# Side-chain changes in a nanobody against a DUF3862 protein

The target was a DUF3862 domain-containing protein from Gammaproteobacteria.

Target sequence: MFKKVTLTLCIATLTVLAGCNKLTEDNYSKLKMGMERKEVERIFGSPKECQSAFKATNCSWQEGDATLQVQFVESKVLSYFGNKIK

Starting nanobody, numbered sequentially along the chain: QVQLVESGGGLVQAGGSLRLSCAASGSIPSNTIKGWYRQAPGKERELVAAINSDGSTFYADSVKGRFTISRDNAKNTVYLQMNSLKPEDTAVYYCNFIPEGSLIFGNSEGGYWGKGTPVTVSS

This is the structural model for those sequences.
């Protein structure tokens, strides 16, 4: 087997590029203030980038034109904003 | 011309309770995050608790289980019930209202701040 494609597509590390759009209305509706960062990452996967300032960490996700920004304090959601979520 | 007015601070013995109130004068945009921050002498201001328009809450680890945030949206008011107070809770407490969806980067982003109400917890 020359390709190590994991058929469990959303669990596969680098081999599932097109089949795992997680920026959906259903997933966005799961976000709550106070939610643990690990739970956010379980829903949306690893963020594209994070930056920390003050005592907050702001992370972003992107899929095509859709973006999600989540601000964490003490590894818990304080604020979030989605744009063009499908 | 919106002003936030805190009240309910004061001196209390350790183990005691205080209830802070913060009311907005004037028109506030709908769907705000209402929060309480505190700053002790020589320390940075820190978030204590927050509540959003759907009633979801955030608590700093240092106060979870002892403090309860609540609000009355009809009065544009937020409350902080502080139980089992400790000397390390001594600080000036500030309320803050910001629009939901704003990201906080350590400065105000179209939000409103109160003047603060001092709380002193004696041993």
């Amino acid at each position: 087997m020359f390709k190590k494609v994991t058929l469990t597509l959303c669990i596969a590390t680098l081999t599932v590029l097109a089949g795992c759009n997680k920026l959906t209305e259903d997933n966005y509706s799961k976000l709550k203030m106070g939610m643990e960062r690990k739970e956010v990452e379980r829903i949306f996967g690893s963020p594209k980038e994070c930056q920390s300032a003050f005592k907050a960490t702001n992370c972003s996700w992107q899929e095509g034109d859709a973006t999600l920004q989540v601000q964490f304090v003490e590894s818990k959601v304080l604020s979030y904003f989605g744009n063009k979520i499908k | 011309q919106v002003q936030l007015v805190e009240s309910g601070g004061g001196l209390v013995q350790a183990g005691g309770s205080l209830r802070l109130s913060c009311a907005a004068s004037g028109s506030i945009p709908s769907n705000t995050i209402k929060g309480w921050y505190r700053q002790a002498p020589g320390k940075e201001r820190e978030l204590v608790a927050a509540i959003n328009s759907d009633g979801s809450t955030f608590y700093a680890d240092s106060v979870k289980g002892r403090f309860t945030i609540s609000r009355d949206n009809a009065k544009n008011t937020v409350y902080l019930q502080m139980n089992s107070l400790k000397p390390e809770d001594t600080a000036v407490y500030y309320c803050n209202f910001i629009p939901e969806g704003s990201l906080i980067f350590g400065n105000s982003e179209g939000g409103y701040w109160g003047k603060g109400t001092p709380v002193t917890v004696s041993s």

All structures and outcomes were computed rather than measured, with each swap judged by how its predicted interface was rated.

## CDR2 beside target M33

The first trial made the swap N52M in the binder's CDR2, and predicted affinity fell relative to the starting design, the initial reference. Both side chains lay against target M33. The variant added contacts with target F54, K55 and S79, but binder F58 lost touch with M33, suggesting that the longer methionine disturbed neighbouring packing.

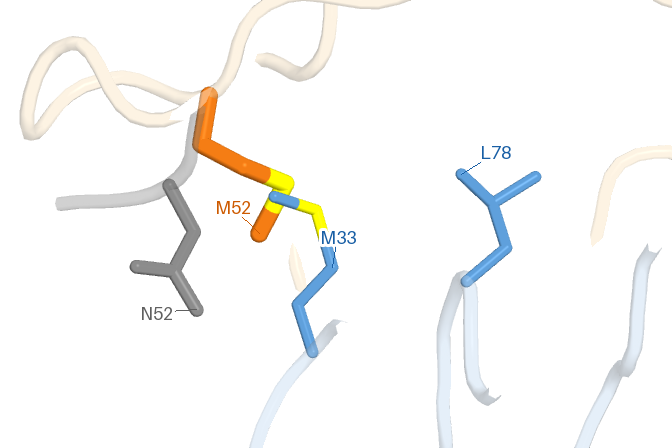
Binder swap N52M beside target M33 and L78, with the old side chain in gray, the new one in orange and target residues in blue. These views use one predicted model apiece and draw its polar contacts as dashes; the description keeps to bonds found in a majority of the models.

S56I, in the same loop, also lowered predicted affinity. Isoleucine rested on target M33, which serine had only grazed, but the salt bridge between binder D61 and target K76 disappeared. That loss may have outweighed the added hydrophobic contact.

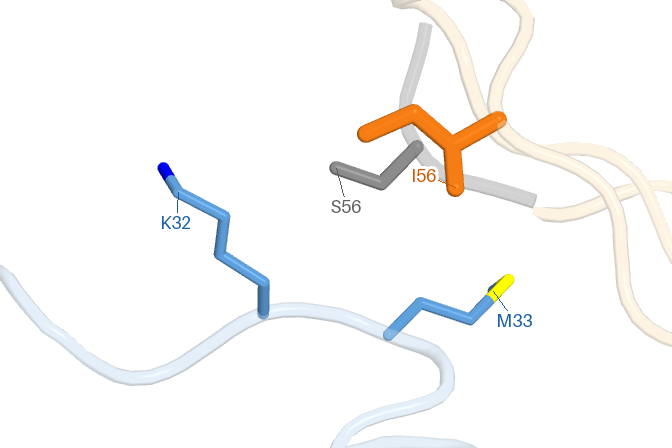
Binder swap S56I with target K32 and M33.

With T57G in CDR2, predicted affinity fell again. Threonine had brushed target M33 and G34, glycine brushed only M33, and binder S102 lost its backbone hydrogen bond to target S79. Glycine may have loosened the loop enough to alter how the binder sat.

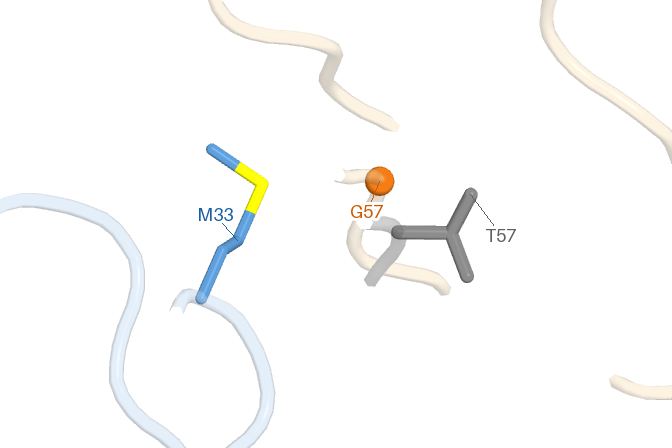
Binder swap T57G near target M33.

## CDR3 near target N58 and the CDR2 face

The CDR3 swap F105L raised predicted affinity, and this variant became the reference. Leucine lay against target N58, as phenylalanine had. Its branched side chain may have fitted there more comfortably, although the contacts alone did not explain the gain.

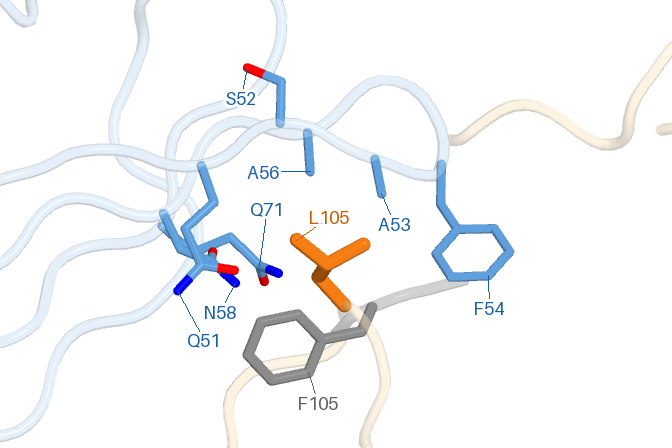
Binder swap F105L among target Q51, A53, A56 and N58.

The next trial combined A50G, I51Y and F58M in CDR2 with G101R in CDR3, and predicted affinity fell sharply. In the reference, binder A50 met target M33, and binder F58 spanned target M33, V73 and K76. Binder I51 only skimmed M33, as binder G101 did target S79, Y80 and F81. The variant could not be placed reliably on the target, and no single swap could be blamed.

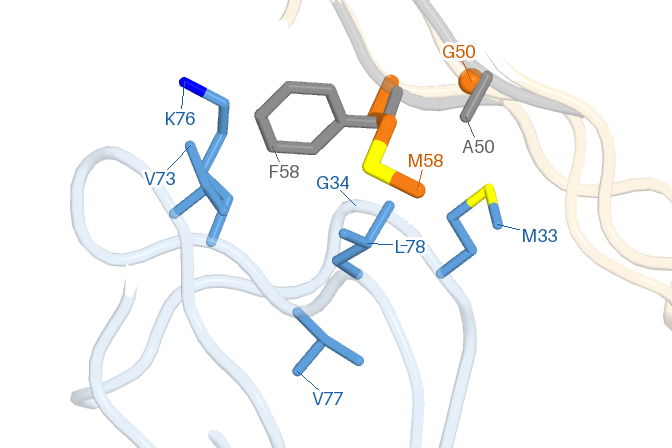
Binder swaps F58M and A50G near target M33, V73, K76 and L78, with the variant laid onto the earlier design's pose.

A50V alone caused a large fall in predicted affinity. The CDR2 alanine had touched target M33, whereas valine left the binding arrangement uncertain. There was probably room for a methyl group here, but little for a branched side chain.

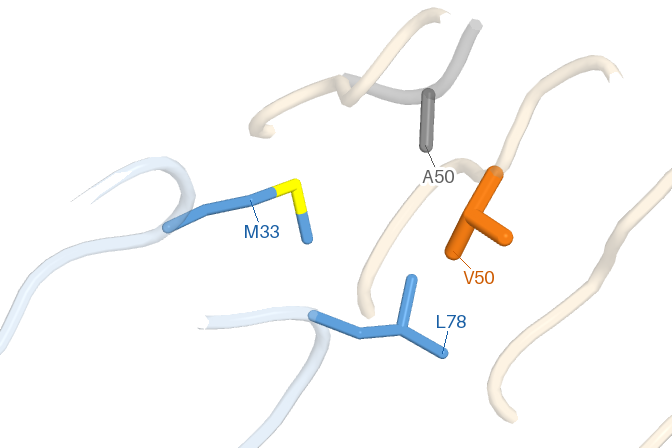
Binder swap A50V with target M33 and L78.

Predicted affinity also dropped steeply with N52F. Asparagine had rested against target M33, and no dependable complex emerged with phenylalanine. Together with N52M, this suggested that large hydrophobic groups suited this CDR2 position poorly, despite the nonpolar partner.

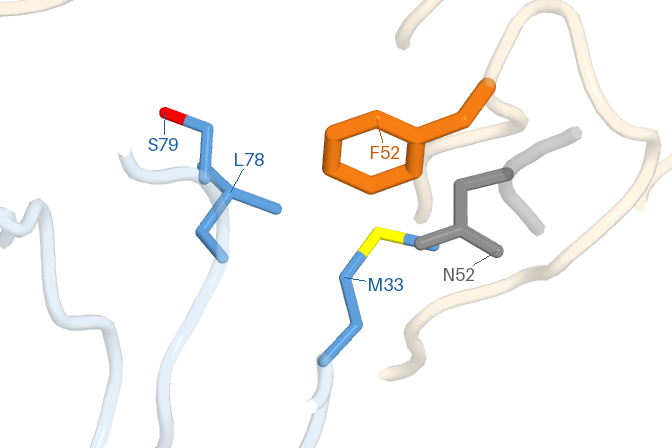
Binder swap N52F beside target M33, L78 and S79.

In CDR3, L105W left predicted affinity about level, so the reference kept leucine. Tryptophan preserved the contact with target N58. The site evidently could accommodate a much larger side chain, though it gained nothing from one.

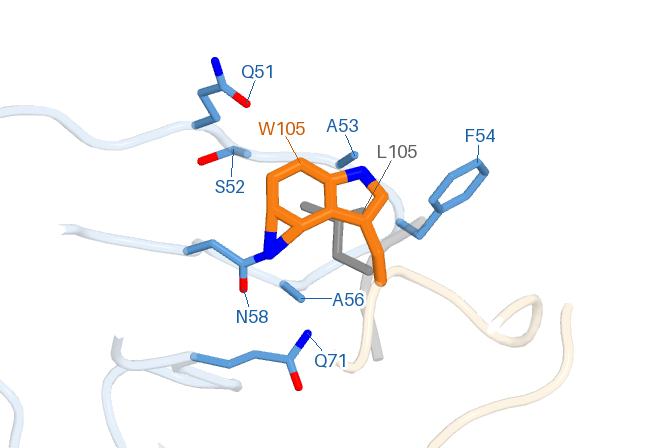
Binder swap L105W among target Q51, A53, F54 and N58.

Back in CDR2, A50L sent predicted affinity far below that of the reference. Replacing the alanine next to target M33 again left no trustworthy pose. Leucine branches farther from the backbone than valine, so their shared outcome pointed to excess volume as the likely problem.

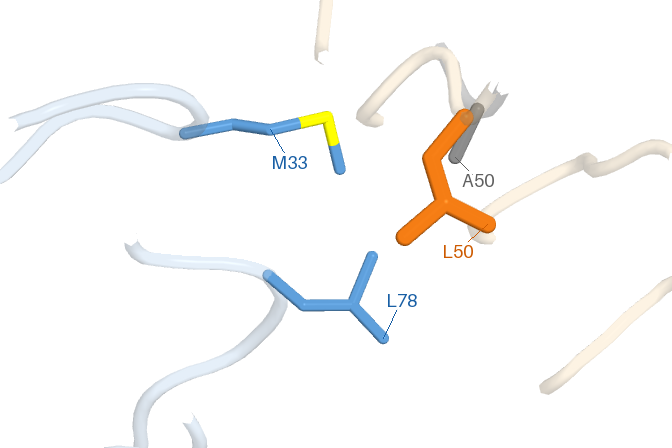
Binder swap A50L near target M33 and L78, with the variant laid onto the earlier design's pose.

The CDR2 swap S56Y brought a steep fall in predicted affinity. In this reference serine lay against target M33, while tyrosine also reached target G34 and L78, and the binder shifted. Binder I33 moved from target M33 to L78, binder L47 left L78 and met target E74, and binder A50 lost M33. Binder N52 gained a hydrogen bond to the L78 backbone, but the new contacts apparently could not make up for the disrupted packing.

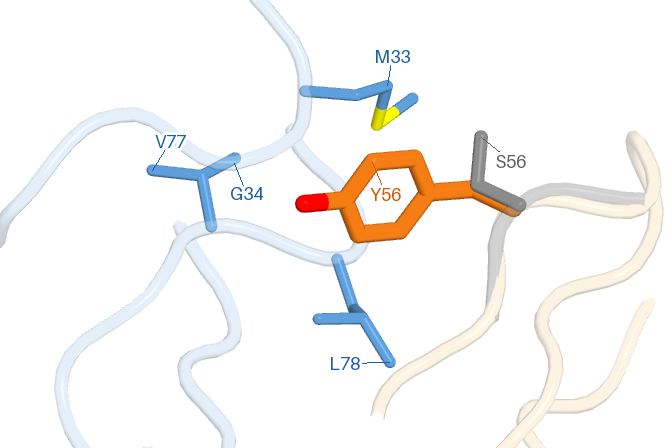
Binder swap S56Y with target M33, G34, V77 and L78, with the old binder laid onto the new pose.

Predicted affinity fell heavily with F58N, also in CDR2. The phenyl ring had bridged target M33, V73 and K76, and with asparagine the binder had no reliable placement. A small polar amide presumably could not cover the nonpolar surface offered by methionine, valine and the lysine's carbon chain.

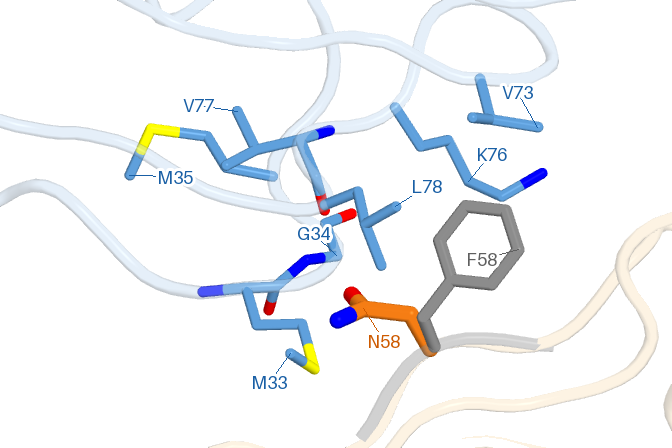
Binder swap F58N near target M33, V73 and K76, with the variant laid onto the earlier design's pose.

## The polar contacts at target Q71 and K32

With I104T in CDR3, predicted affinity rose, and the swap joined F105L in the reference. Both residues made a backbone hydrogen bond to target Q71, so the contacts offered no clear cause. Threonine keeps isoleucine's β-branching but is smaller and more polar, which may have suited a position beside glutamine.

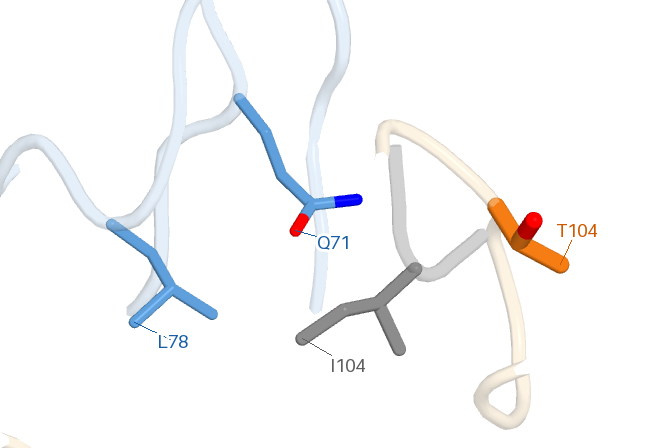
Binder swap I104T with target Q71 and L78.

Combining I33F in CDR1, F58Y in CDR2, and G101L and T104S in CDR3 greatly lowered predicted affinity. Binder I33 and F58 had both leaned on target M33, while binder G101 and T104 had formed backbone hydrogen bonds to target S79 and Q71, respectively. The variant's pose was uncertain. Crowding was plausible, since three swaps added bulk, but their effects could not be separated.

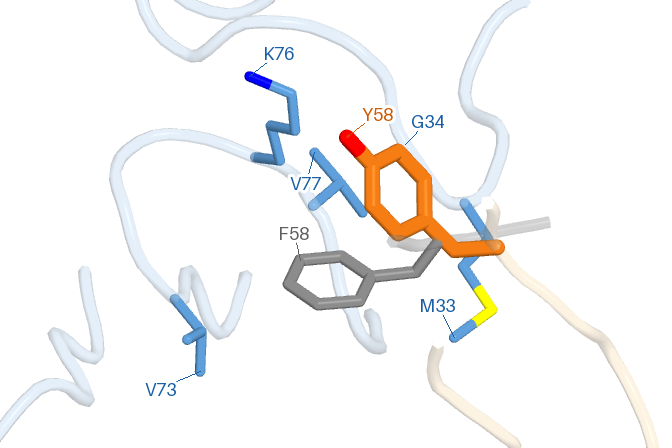
Binder swap F58Y beside target M33, V73 and K76.

The single CDR2 swap D54G produced a large drop in predicted affinity. Aspartate had formed a salt bridge with target K32, whereas glycine made no consistent contact. Losing the charge pair was the simplest explanation, though added loop flexibility may have contributed.

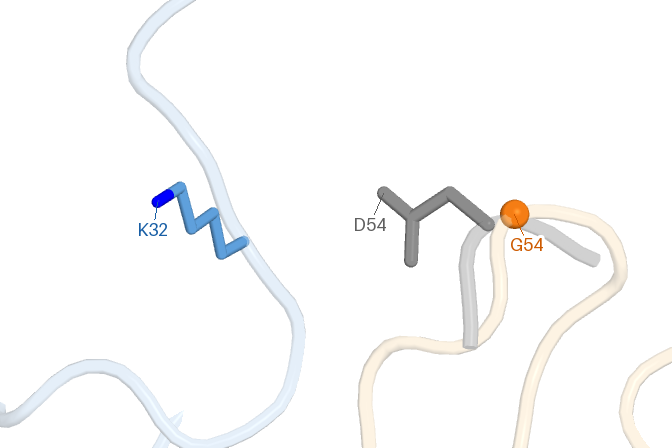
Binder swap D54G with target K32.

## The CDR2 and CDR3 flanks

Predicted affinity was essentially unchanged when N52D and S56D in CDR2 accompanied T104I and G106P in CDR3, and the reference stood. Binder D52 stayed against target M33. Binder D56 touched target K32 and M33 but lacked serine's hydrogen bond to the M33 backbone. Binder I104 kept the bond to target Q71 and reached L78, and binder P106 settled on target F54, which glycine had scarcely met. Meanwhile, binder L103 lost its backbone hydrogen bond to target N58 and its contact with S79. Gains and losses may have cancelled.

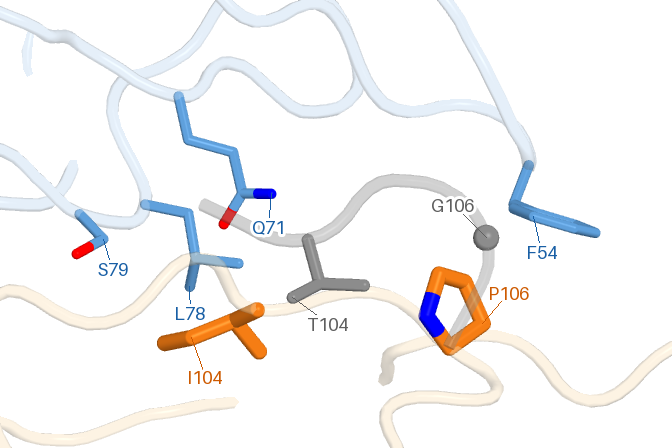
Binder swaps T104I and G106P near target F54, Q71, L78 and S79, with the old binder laid onto the new pose.

The CDR3 reversion L105F lowered predicted affinity. Leucine had nestled among target A53, A56 and N58, whereas phenylalanine merely grazed target Q71. This agreed with the earlier F105L trial. Because tryptophan had been tolerated, the cause seemed more likely to be phenylalanine's particular fit than its size or aromaticity.

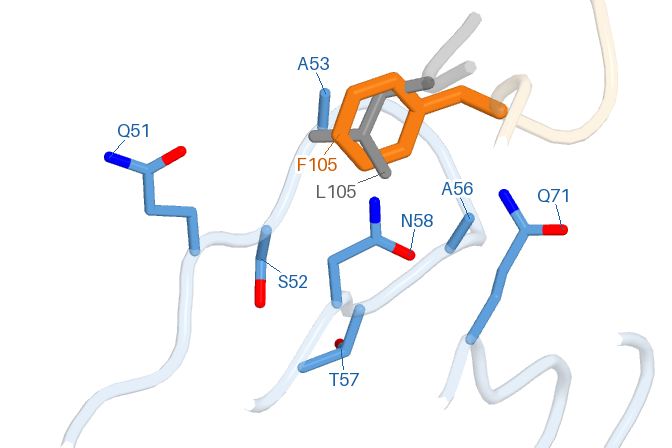
Binder swap L105F among target A53, A56, N58 and Q71.

Together, T32I in CDR1, N52D and S56N in CDR2, and E109N in CDR3 raised predicted affinity, and all four entered the reference. Binder positions 32 and 109 had no persistent target contact before or after, and binder D52 remained against target M33. Binder N56 lay against target K32, giving up serine's packing and hydrogen bond with M33. An added negative charge in the loop facing K32 may have helped, but no swap was tested alone.

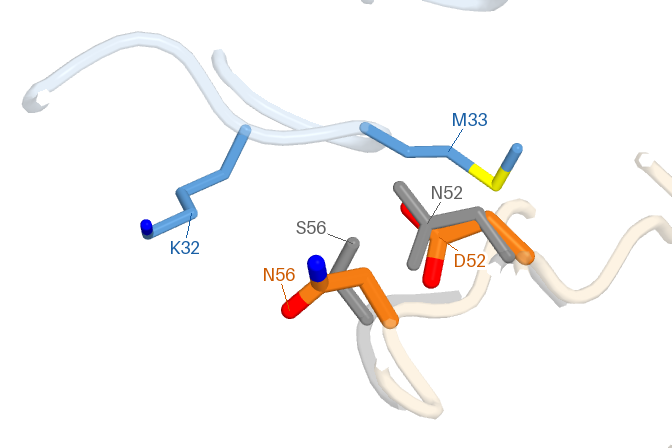
Binder swaps S56N and N52D beside target K32 and M33.

A trial joining A50M and D52Y in CDR2 with L103W and N107Y in CDR3 cut predicted affinity sharply. Binder A50 and D52 had contacted target M33, and binder N107 had brushed target F54. Binder L103 had rested on target Q69 and S79, with a backbone hydrogen bond to target N58. The variant yielded no convincing pose. Bulk at positions 50 and 52 had been costly before, but the CDR3 swaps could also have contributed.

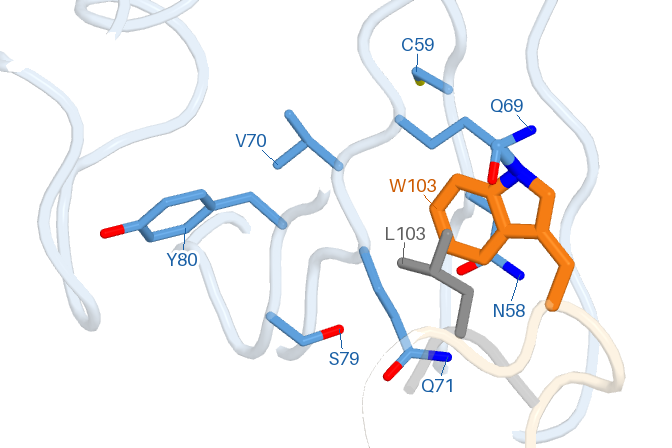
Binder swap L103W among target N58, Q69, Q71 and S79.

## The interface as a whole

The best design carried T32I, N52D, S56N, I104T, F105L and E109N, and its predicted affinity was far above that of the starting nanobody. Its interface was modelled with confidence.

Best sequence: QVQLVESGGGLVQAGGSLRLSCAASGSIPSNIIKGWYRQAPGKERELVAAIDSDGNTFYADSVKGRFTISRDNAKNTVYLQMNSLKPEDTAVYYCNFIPEGSLTLGNSNGGYWGKGTPVTVSS

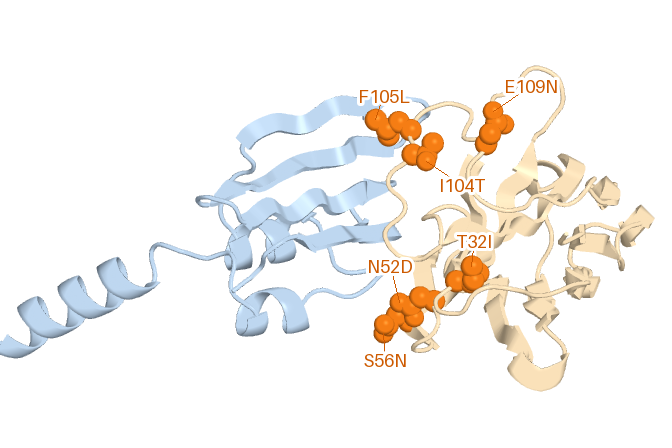
The whole final complex, with the target in pale blue, the binder in pale orange and side chains that differ from the start as orange spheres.

The predictions favored a close fit around target M33, supplied by binder I33, A50, D52 and F58. Alanine was preferred at position 50, and phenylalanine at 58, where it also covered target V73 and K76. Compact polar residues suited binder positions 52 and 56. Aspartate was favored over glycine at 54, although its salt bridge to target K32 was not among the best design's modelled contacts.

In CDR3, the favored arrangement had backbone hydrogen bonds from binder G101 and S102 to target S79, from binder L103 to target N58, and from binder T104 to target Q71. Threonine outperformed isoleucine at 104. Leucine at 105 fitted among target Q51, A53, A56 and N58, with tryptophan comparable when tried. In the framework, binder L47 covered target V73 and L78, while binder E46 and D61 formed salt bridges with target K55 and K76, respectively. These framework positions were never varied, so their preferences remained untested.

The predictions disfavored enlarging binder A50, placing bulky hydrophobic or aromatic groups at 52 or 56, introducing glycine at 54 or 57, exchanging F58 for a small polar residue, and restoring phenylalanine at 105. Overall, they favored preserving the packing around target M33 and the CDR3 backbone bonds over adding contacts through larger side chains.